# Reading a Nanobody Interface on an Iron-Sulfur Flavoprotein

The target is an iron-sulfur flavoprotein from Pyrodictiaceae, and the binder is a nanobody, a single antibody domain that reaches its target mainly through three loops, CDR1 to CDR3. Both chains are numbered sequentially from their first residue.

Target sequence: MGSVKVLGVNGSPRKYGNTFKMLWLALRGADDLGAETRLIHLYDYHLEPCMACYSDNLYECHFPKACPLYERGDKFRELAEAVLWADAIVFATPVYWFMASGKLKTFIDRLTALENMIYHTGRSLLDGKVAGVIAAGEEAGAANALSWMLLTLNMMGFHVPAWGAAYYHGRGDVLENEQATLDAYNVGVAVVRLVKALRGEHAGSEPWYRLDVRERVADLVEELRKIAEEEKEKARETRPWLL

Starting nanobody sequence: QVQLQESGGGLVQAGGSLRLSCAASGGTFSINSLAWFRQAPGKAREFAAGIRLVTGDTDYEDSVKGRFTISRDNAKNTMYLQMNSLKPEDTAVYYCAASNVVIPPEEFRPEDADYWGKGTQVTVSS

A model of the two together, with the target as the first chain:
């Protein structure tokens, strides 16, 4: 059995904010368990809203058939291939108006092409995958965004582990919140453990939520401060009006 | 910080072989596409070979097809370029390039690279 493949999906336009930071920590939690990890930032891709082709013809929308939107430069195919690579996906979103970002919602709508394969071949292309979820906001709504993501991903056929969800409500830097950073790291642990359990691999008697990694997470937080500052400096070149 | 380091260049006679390596370090889970570019004296940097990491799909510049093979170590973020049947026109500095974005290998251009190696010289004598 190969290493567990974990994909992080950043639903924020910011590569230096709390959403990114929590996702990064989750991926390091997965990596610390020997997973192969990859990260995509949805805002780096042109991604168009779904055209509802399925509603007009039940058999129109399927994968890998070319979606008409690809002719407009839409990059869903590239993102779908990353999804297919993964055994587990950690979805991370900022809280925009009590919900996921529009970009993440659009991506999830477009995953219909993969899920819909249950009607074409008898098996969804999402079948057997594990999901973790992260939401970060300044005020209220992170729990609402998480609840929606958990319901939606479960109904799309993802397995969702215990402690596979983490959130942060705060105006400050999430890196100052030990519990939020520990929770985020543990989302990565949880998704890897569930993939291994579904493969029939021995998980031992270790707890699914690890309290024993506080010093490890503190070290990772210090590394992440530098990474986030570098990303923020890059953003001054592309988003100078904001910084 | 992602860093890319090439190795394996050198001087070789026409018809010979070389194997280039590109080792990536520092936050490598953000890398989703890898390619080799080459720059002959007095010329622009040109695509030679590329690989999309999530699928393993590869593409090659026409003049190297059948002679060059790009591959990746499954356990590492290390890319290789096996260069066989080398010709004097293959003489160039070879650069490893990486992108944070999933890019089809046939579409990977120099401006799409987020990271570059320092390059390794390949010289093919006649």
């Amino acid at each position: 059995m190969g290493s567990v493949k974990v994909l992080g999906v950043n639903g924020s336009p910011r590569k230096y904010g709390n959403t990114f930071k929590m996702l990064w920590l989750a991926l390091r939690g997965a990596d610390d368990l020997g997973a192969e990890t990859r990260l995509i930032h949805l805002y780096d891709y042109h991604l168009e809203p779904c055209m509802a082709c399925y509603s007009d013809n039940l058999y129109e929308c399927h994968f890998p058939k070319a979606c008409p939107l690809y002719e407009r430069g839409d990059k869903f195919r590239e993102l779908a291939e990353a999804v297919l690579w993964a055994d587990a996906i950690v979805f991370a979103t900022p809280v925009y108006w009590f919900m996921a970002s529009g970009k993440l919602k659009t991506f999830i709508d477009r995953l219909t092409a993969l899920e819909n394969m249950i009607y074409h071949t008898g098996r969804s292309l999402l079948d057997g995958k594990v999901a973790g979820v992260i939401a970060a906001g300044e005020e209220a709504g992170a729990a609402n965004a998480l609840s929606w993501m958990l319901l939606t991903l479960n109904m799309m056929g993802f397995h969702v582990p215990a402690w596979g969800a983490a959130y942060y409500h705060g105006r400050g830097d999430v890196l100052e919140n030990e519990q939020a950073t520990l929770d985020a790291y543990n989302v990565g642990v949880a998704v890897v453990r569930l993939v291994k359990a579904l493969r029939g691999e021995h998980a031992g008697s270790e707890p699914w939520y690890r309290l024993d990694v506080r010093e490890r997470v503190a070290d990772l937080v210090e590394e992440l401060r530098k990474i986030a500052e570098e990303e923020k400096e890059k953003a001054r070149e592309t988003r100078p009006w904001l910084l | 910080q992602v860093q890319l380091q090439e190795s394996g260049g050198g001087l070789v006679q026409a018809g010979g072989s070389l194997r280039l390596s590109c080792a990536a370090s520092g936050g490598t889970f953000s890398i989703n596409s890898l390619a080799w570019f080459r720059q002959a004296p007095g010329k622009a940097r040109e695509f030679a070979a590329g690989i999309r990491l999530v699928t393993g799909d590869t593409d090659y510049e026409d003049s190297v097809k059948g002679r060059f093979t790009i591959s990746r170590d499954n356990a590492k973020n290390t890319m290789y370029l096996q260069m066989n049947s080398l010709k004097p026109e293959d003489t160039a500095v070879y650069y490893c390039a990486a992108s944070n974005v999933v890019i089809p290998p046939e579409e990977f251009r120099p401006e799409d690279a987020d990271y570059w190696g320092k390059g390794t010289q390949v010289t093919v004598s006649s």

Everything below about shape, contact or binding was computed; none of it was measured in a laboratory.

The site combines a strand of the target, Glu36 to His41, with helices on either side and two loop residues, Lys15 and Tyr45. It is rich in acidic side chains, including Glu78, Glu81 and Glu230, but it also offers Arg28 and Arg38, and greasy or aromatic surface at Trp24, Leu39, Ile40 and Trp85. In the starting model, CDR1 of the nanobody lay along the strand, CDR2 sat over the helix carrying Glu81 and Trp85, and CDR3 covered Asp44, Tyr45 and Glu78. Each variant below was built on the working design, meaning the best one so far.

## The outer parts of CDR3: positions 104, 115 and 100

The first variant combined P104M/Y115I, and it ranked far worse, so the starting design remained the working design. Pro104 of the binder had packed against the target's Glu78, while Tyr115 came only marginally near Lys234. With both substitutions in place, the model no longer settled on a dependable placement of the nanobody. Those modest contacts do not explain so large a predicted loss, and the pair cannot show which substitution mattered more.

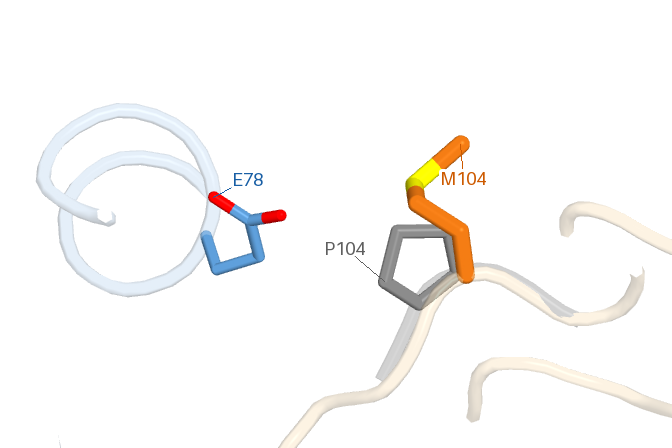
P104M, with the old side chain in gray, the new one in orange and the target's Glu78 in blue, laid onto the earlier design's pose. Throughout, dashed lines are the polar contacts of just the one model drawn; the text follows the consensus of the predictions, so the two can differ.

Next came N100F, which the calculation strongly disfavored; it was not carried forward. Asn100, also in CDR3, had made only slight contact with the target's Leu39 and Tyr45. Phenylalanine is larger and has no polar group, and the variant gave no trustworthy pose. A plausible inference is that a bulky, greasy ring suits this spot poorly, although the sparse original contacts leave the size of the effect largely unexplained.

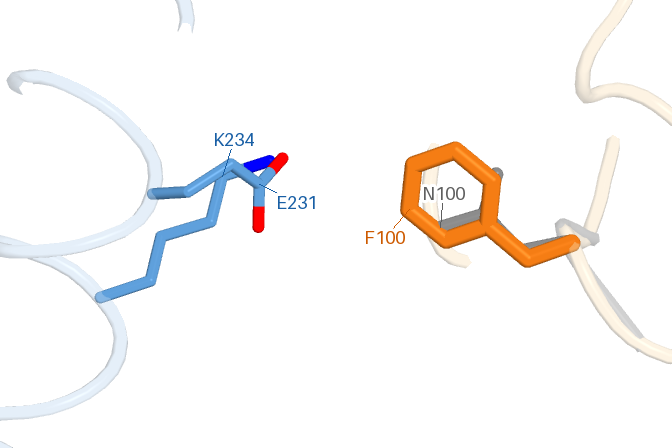
N100F near the target's Glu231 and Lys234, laid onto the earlier design's pose.

## CDR1 along the strand: positions 32 and 29

N32D followed, and its predicted affinity fell a long way, leaving the working design unchanged. The side chain of Asn32 had made a hydrogen bond to the backbone of the target's Leu39. Aspartate is almost the same size but swaps a neutral amide for a negative charge. The likely reason for the loss is that this charge disrupts the hydrogen bond, since the model could no longer place the binder with confidence.

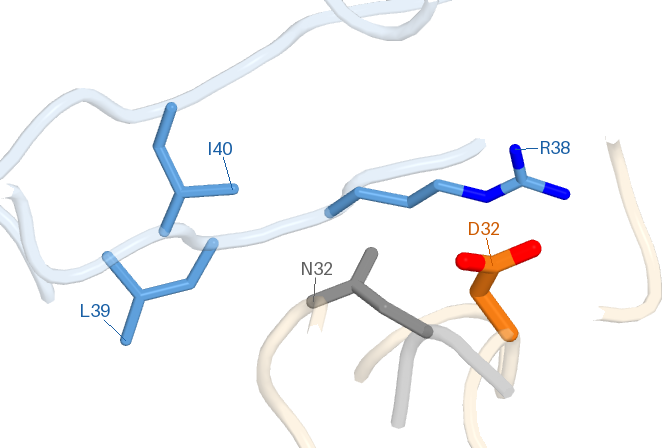
N32D beside the target's Arg38, Leu39 and Ile40.

In F29Y, a neighboring CDR1 residue changed, and the variant ranked better, becoming the new working design. Phe29 had packed against several target residues, among them Trp24, Arg28 and Leu39, and had paired backbone to backbone with Leu39. Tyr29 kept that pairing and those three packing contacts, and added a hydrogen bond to Trp24. Packing on Leu27 and Thr37 dropped away, as did a contact between the binder's Gln1 and Glu230. The predicted gain probably reflects tyrosine's hydroxyl, which adds polarity while keeping the aromatic ring.

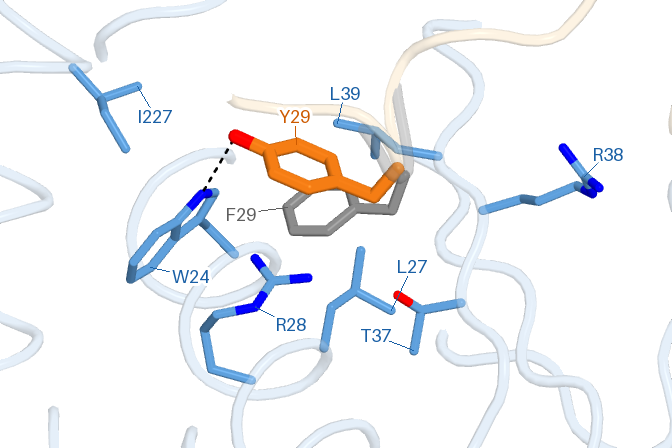
F29Y among target residues including Trp24, Arg28, Thr37 and Leu39.

## CDR2 over the helix: position 54

V54T left the predicted affinity about where it was, so the working design kept its valine. Val54 sits in CDR2 and packed on the target's Glu81, Ala82 and Trp85; Thr54 packed on the same three. The two side chains are close in size and shape, which probably accounts for the near tie. Here the threonine hydroxyl brought no new recorded contact.

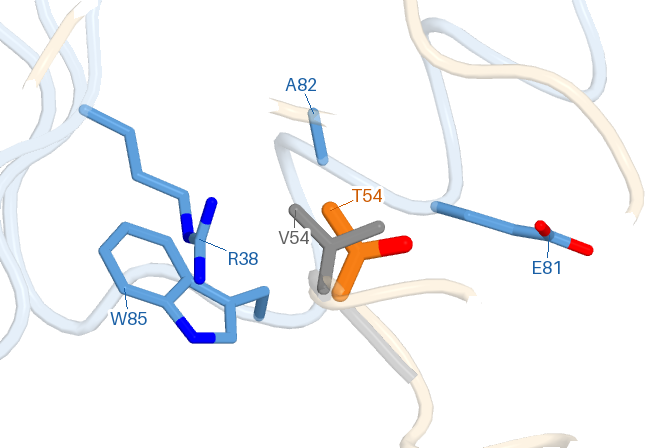
V54T with the target's Arg38, Glu81, Ala82 and Trp85.

The next variant, Y29K/V54I, changed CDR1 and CDR2 together and was predicted to destabilize the complex severely; it was set aside. The lysine replaced the aromatic ring that had packed on Trp24, Arg28 and Leu39, while the isoleucine slightly enlarged the side chain facing Trp85. No reliable pose emerged. Losing the ring looks like the more drastic change, but that is an inference, and V54I was never tested alone.

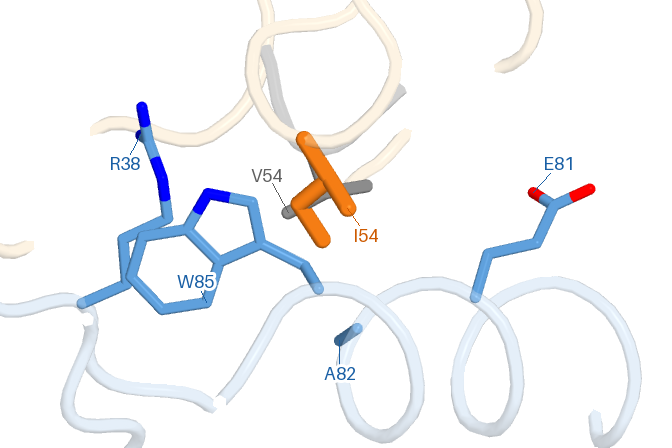
V54I with the target's Arg38, Glu81, Ala82 and Trp85, laid onto the earlier design's pose.

## CDR3 over the strand and helix: position 102

V102I ranked better and became the working design. Val102 of CDR3 had packed on the target's Glu78 and used its backbone to hydrogen bond with Tyr45. Ile102 kept both interactions and extended its packing to Ile40 and Tyr45, while the adjacent Val101 of the binder gained packing on Asp44. The extra carbon of isoleucine plausibly helps by offering more greasy surface to this part of the target.

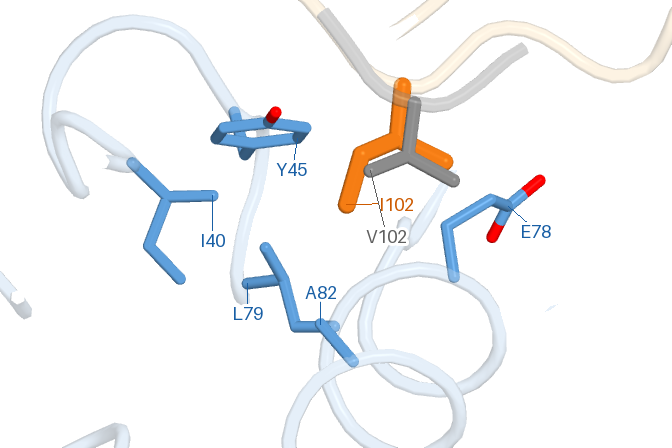
V102I with the target's Ile40, Tyr45, Glu78, Leu79 and Ala82.

At the same position, I102K ranked far worse, and the isoleucine stayed. Lysine might look attractive next to the negative charge of Glu78, yet the model lost its confident placement of the nanobody. The simplest inference is that a charged side chain is a poor substitute for a greasy one that packs on Ile40 and Tyr45, and that proximity to Glu78 does not make up for it.

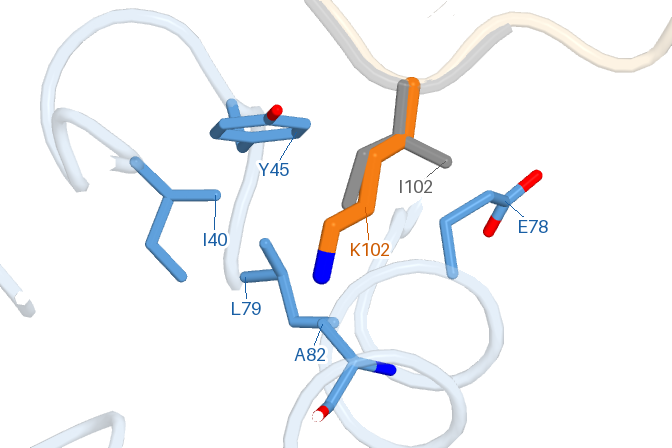
I102K with the target's Ile40, Tyr45, Glu78, Leu79 and Ala82, laid onto the earlier design's pose.

## The helix face again: positions 54 and 104

V54K was heavily disfavored by the calculation, so Val54 remained in the working design. The new lysine would have stood near Glu81, an oppositely charged residue, but also against Ala82 and Trp85, where the compact valine had packed. The binding pose became uncertain. It seems likely that a long, charged side chain does not fit where a small, uncharged one had been, whatever attraction Glu81 might offer.

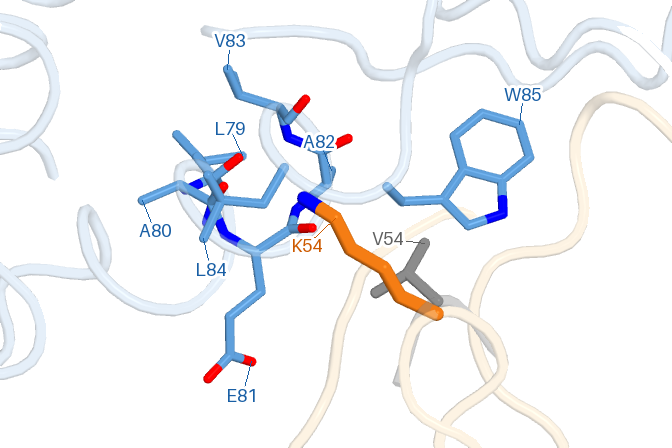
V54K with target residues including Glu81, Ala82 and Trp85, laid onto the earlier design's pose.

P104Y made essentially no difference to the predicted ranking, and the working design stayed as it was. Unlike proline, which had only packed on Glu78, Tyr104 formed hydrogen bonds to the target's Arg77 and Glu81 and packed on Arg77 and Glu78. At the same time, Ile102 of the binder lost its packing on Ile40. One reading is that the new polar contacts and the lost greasy one roughly cancelled out.

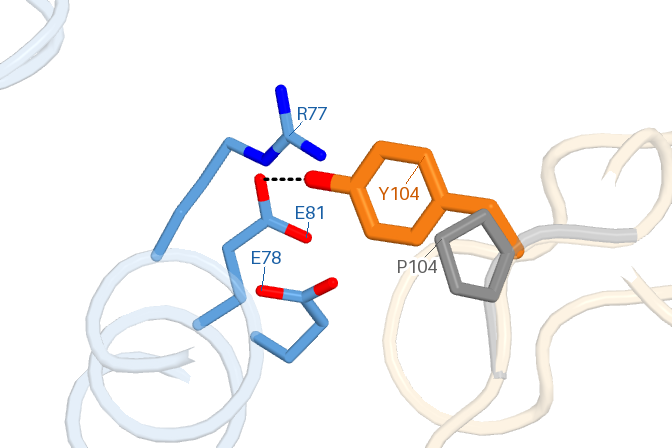
P104Y with the target's Arg77, Glu78 and Glu81.

V54D returned to CDR2 and suffered a large predicted loss, so it was not adopted. Aspartate is compact, like valine, but negatively charged, and it would have faced Glu81, which carries the same charge, as well as Ala82 and Trp85. No confident pose survived. Repulsion from Glu81 may contribute, but lysine's failure here suggests a broader inference: a charge of either sign is unwelcome at this position.

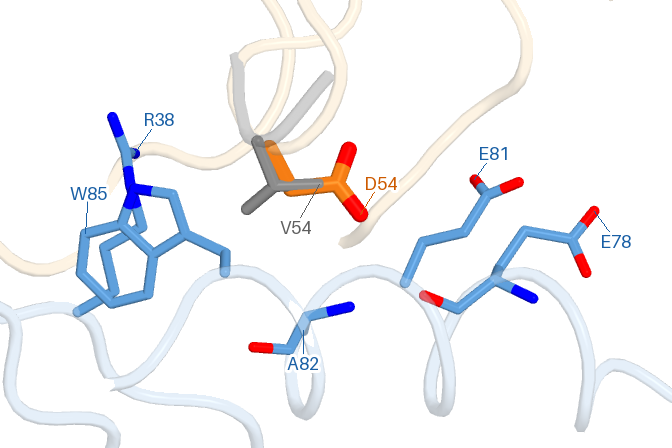
V54D with the target's Arg38, Glu78, Glu81, Ala82 and Trp85, laid onto the earlier design's pose.

## Both CDR1 contacts: positions 29 and 32

Y29F/N32I ranked far worse, and neither substitution was kept. The first restored the phenylalanine of the starting design and gave up the hydrogen bond to Trp24; the second removed the polar side chain that bonded to the backbone of Leu39. The model then had no dependable pose. Because phenylalanine had been workable at position 29 before, N32I is the likelier culprit, but the pair does not prove it.

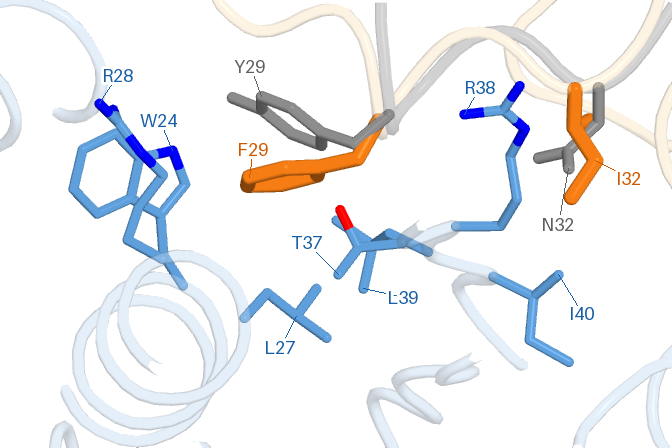
Y29F/N32I beside target residues including Trp24, Arg28, Arg38 and Leu39.

N32W also ranked worse, though less severely, and Asn32 was retained. Tryptophan kept a side-chain hydrogen bond to the backbone of Leu39 and packed widely, on Leu7, Arg38, Leu39, Ile40 and Ala82. The binder's Arg52 gained packing on Glu81. Its neighbors paid, however: Tyr29 lost packing on Leu39, Leu53 on Arg38, and Val54 on Ala82. The tryptophan's bulk probably disturbed this surrounding fit, so more contact at one residue did not mean a better predicted interface.

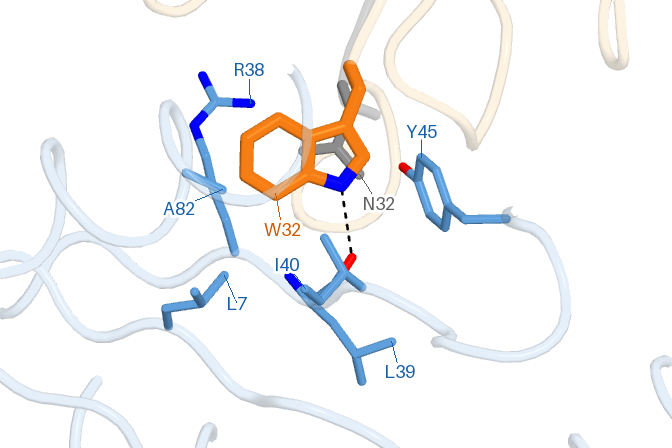
N32W with target residues including Leu7, Arg38, Leu39, Ile40 and Ala82.

## CDR3 beside the target's loops: positions 100 to 102

N100Q/V101R was predicted to stabilize the complex, and both substitutions entered the working design. Where Asn100 had touched Tyr45 only slightly, Gln100 formed a hydrogen bond to the target's Lys15. Arg101 packed on Asp44 and Tyr45, just as Val101 had. The longer amide and a positive charge near Asp44 both look chemically suitable, but the two arrived together and their contributions cannot be separated.

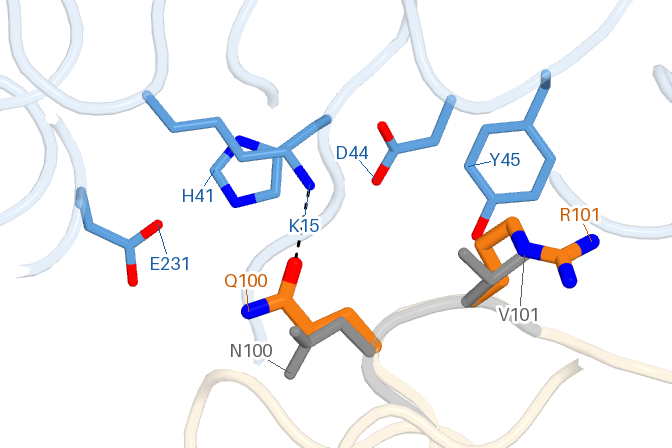
N100Q/V101R with the target's Lys15, His41, Asp44, Tyr45 and Glu231.

R101I/I102K ranked far worse and was not carried forward. It removed the arginine that packed on Asp44 and Tyr45, and put lysine in place of the isoleucine that packed on Ile40 and Glu78. Confidence in the pose was lost again. I102K had already been strongly disfavored alone, so it could plausibly account for this result, which leaves the effect of R101I unknown.

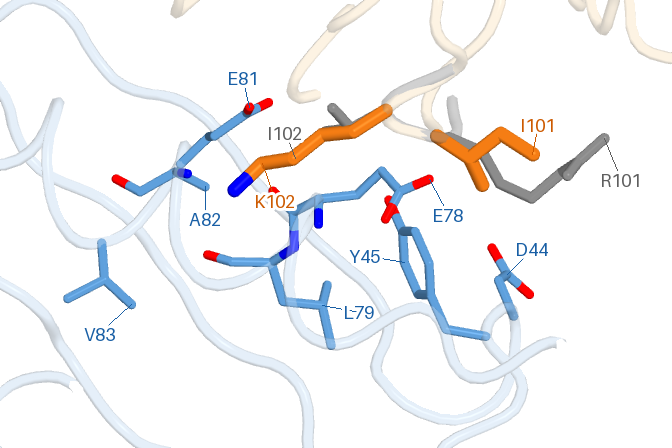
R101I/I102K with target residues including Asp44, Tyr45, Glu78 and Glu81, laid onto the earlier design's pose.

## The resulting design

The best design overall was therefore the one carrying F29Y/N100Q/V101R/V102I, which ranked far better than the starting nanobody in the calculation.

Final nanobody sequence: QVQLQESGGGLVQAGGSLRLSCAASGGTYSINSLAWFRQAPGKAREFAAGIRLVTGDTDYEDSVKGRFTISRDNAKNTMYLQMNSLKPEDTAVYYCAASQRIIPPEEFRPEDADYWGKGTQVTVSS

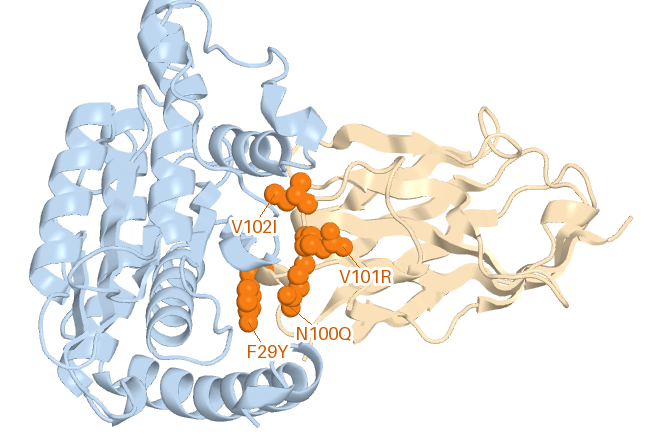
The whole final complex, with the target in pale blue, the binder in pale orange and the side chains that differ from the start as orange spheres.

## What this target wants from a binder

In CDR1, the predictions favor an aromatic residue at position 29, with tyrosine ahead of phenylalanine because it can also hydrogen bond with Trp24. Lysine there failed, though only alongside another change. Position 32 favors asparagine, whose side chain reaches the backbone of Leu39; a negative charge or a large ring did worse, and isoleucine did badly in a pair.

In CDR2, position 54 favors a small, uncharged side chain against Ala82 and Trp85. Valine and threonine were nearly equal, while either charge was costly. Nearby, the final model keeps a salt bridge between the binder's Arg52 and the target's Glu81.

In CDR3, position 102 favors a greasy side chain, isoleucine over valine, and not lysine. Position 100 seems to prefer a polar residue to phenylalanine, and arginine at 101 is compatible with Asp44 and Tyr45, though the gain there belongs to the pair. Position 104 accepts proline or tyrosine; methionine's effect is unresolved.

The broader lesson is to avoid choosing a charge just because an opposite one is close by. On this acidic surface, lysine failed at both 54 and 102, where the predictions favor side chains that fit and pack.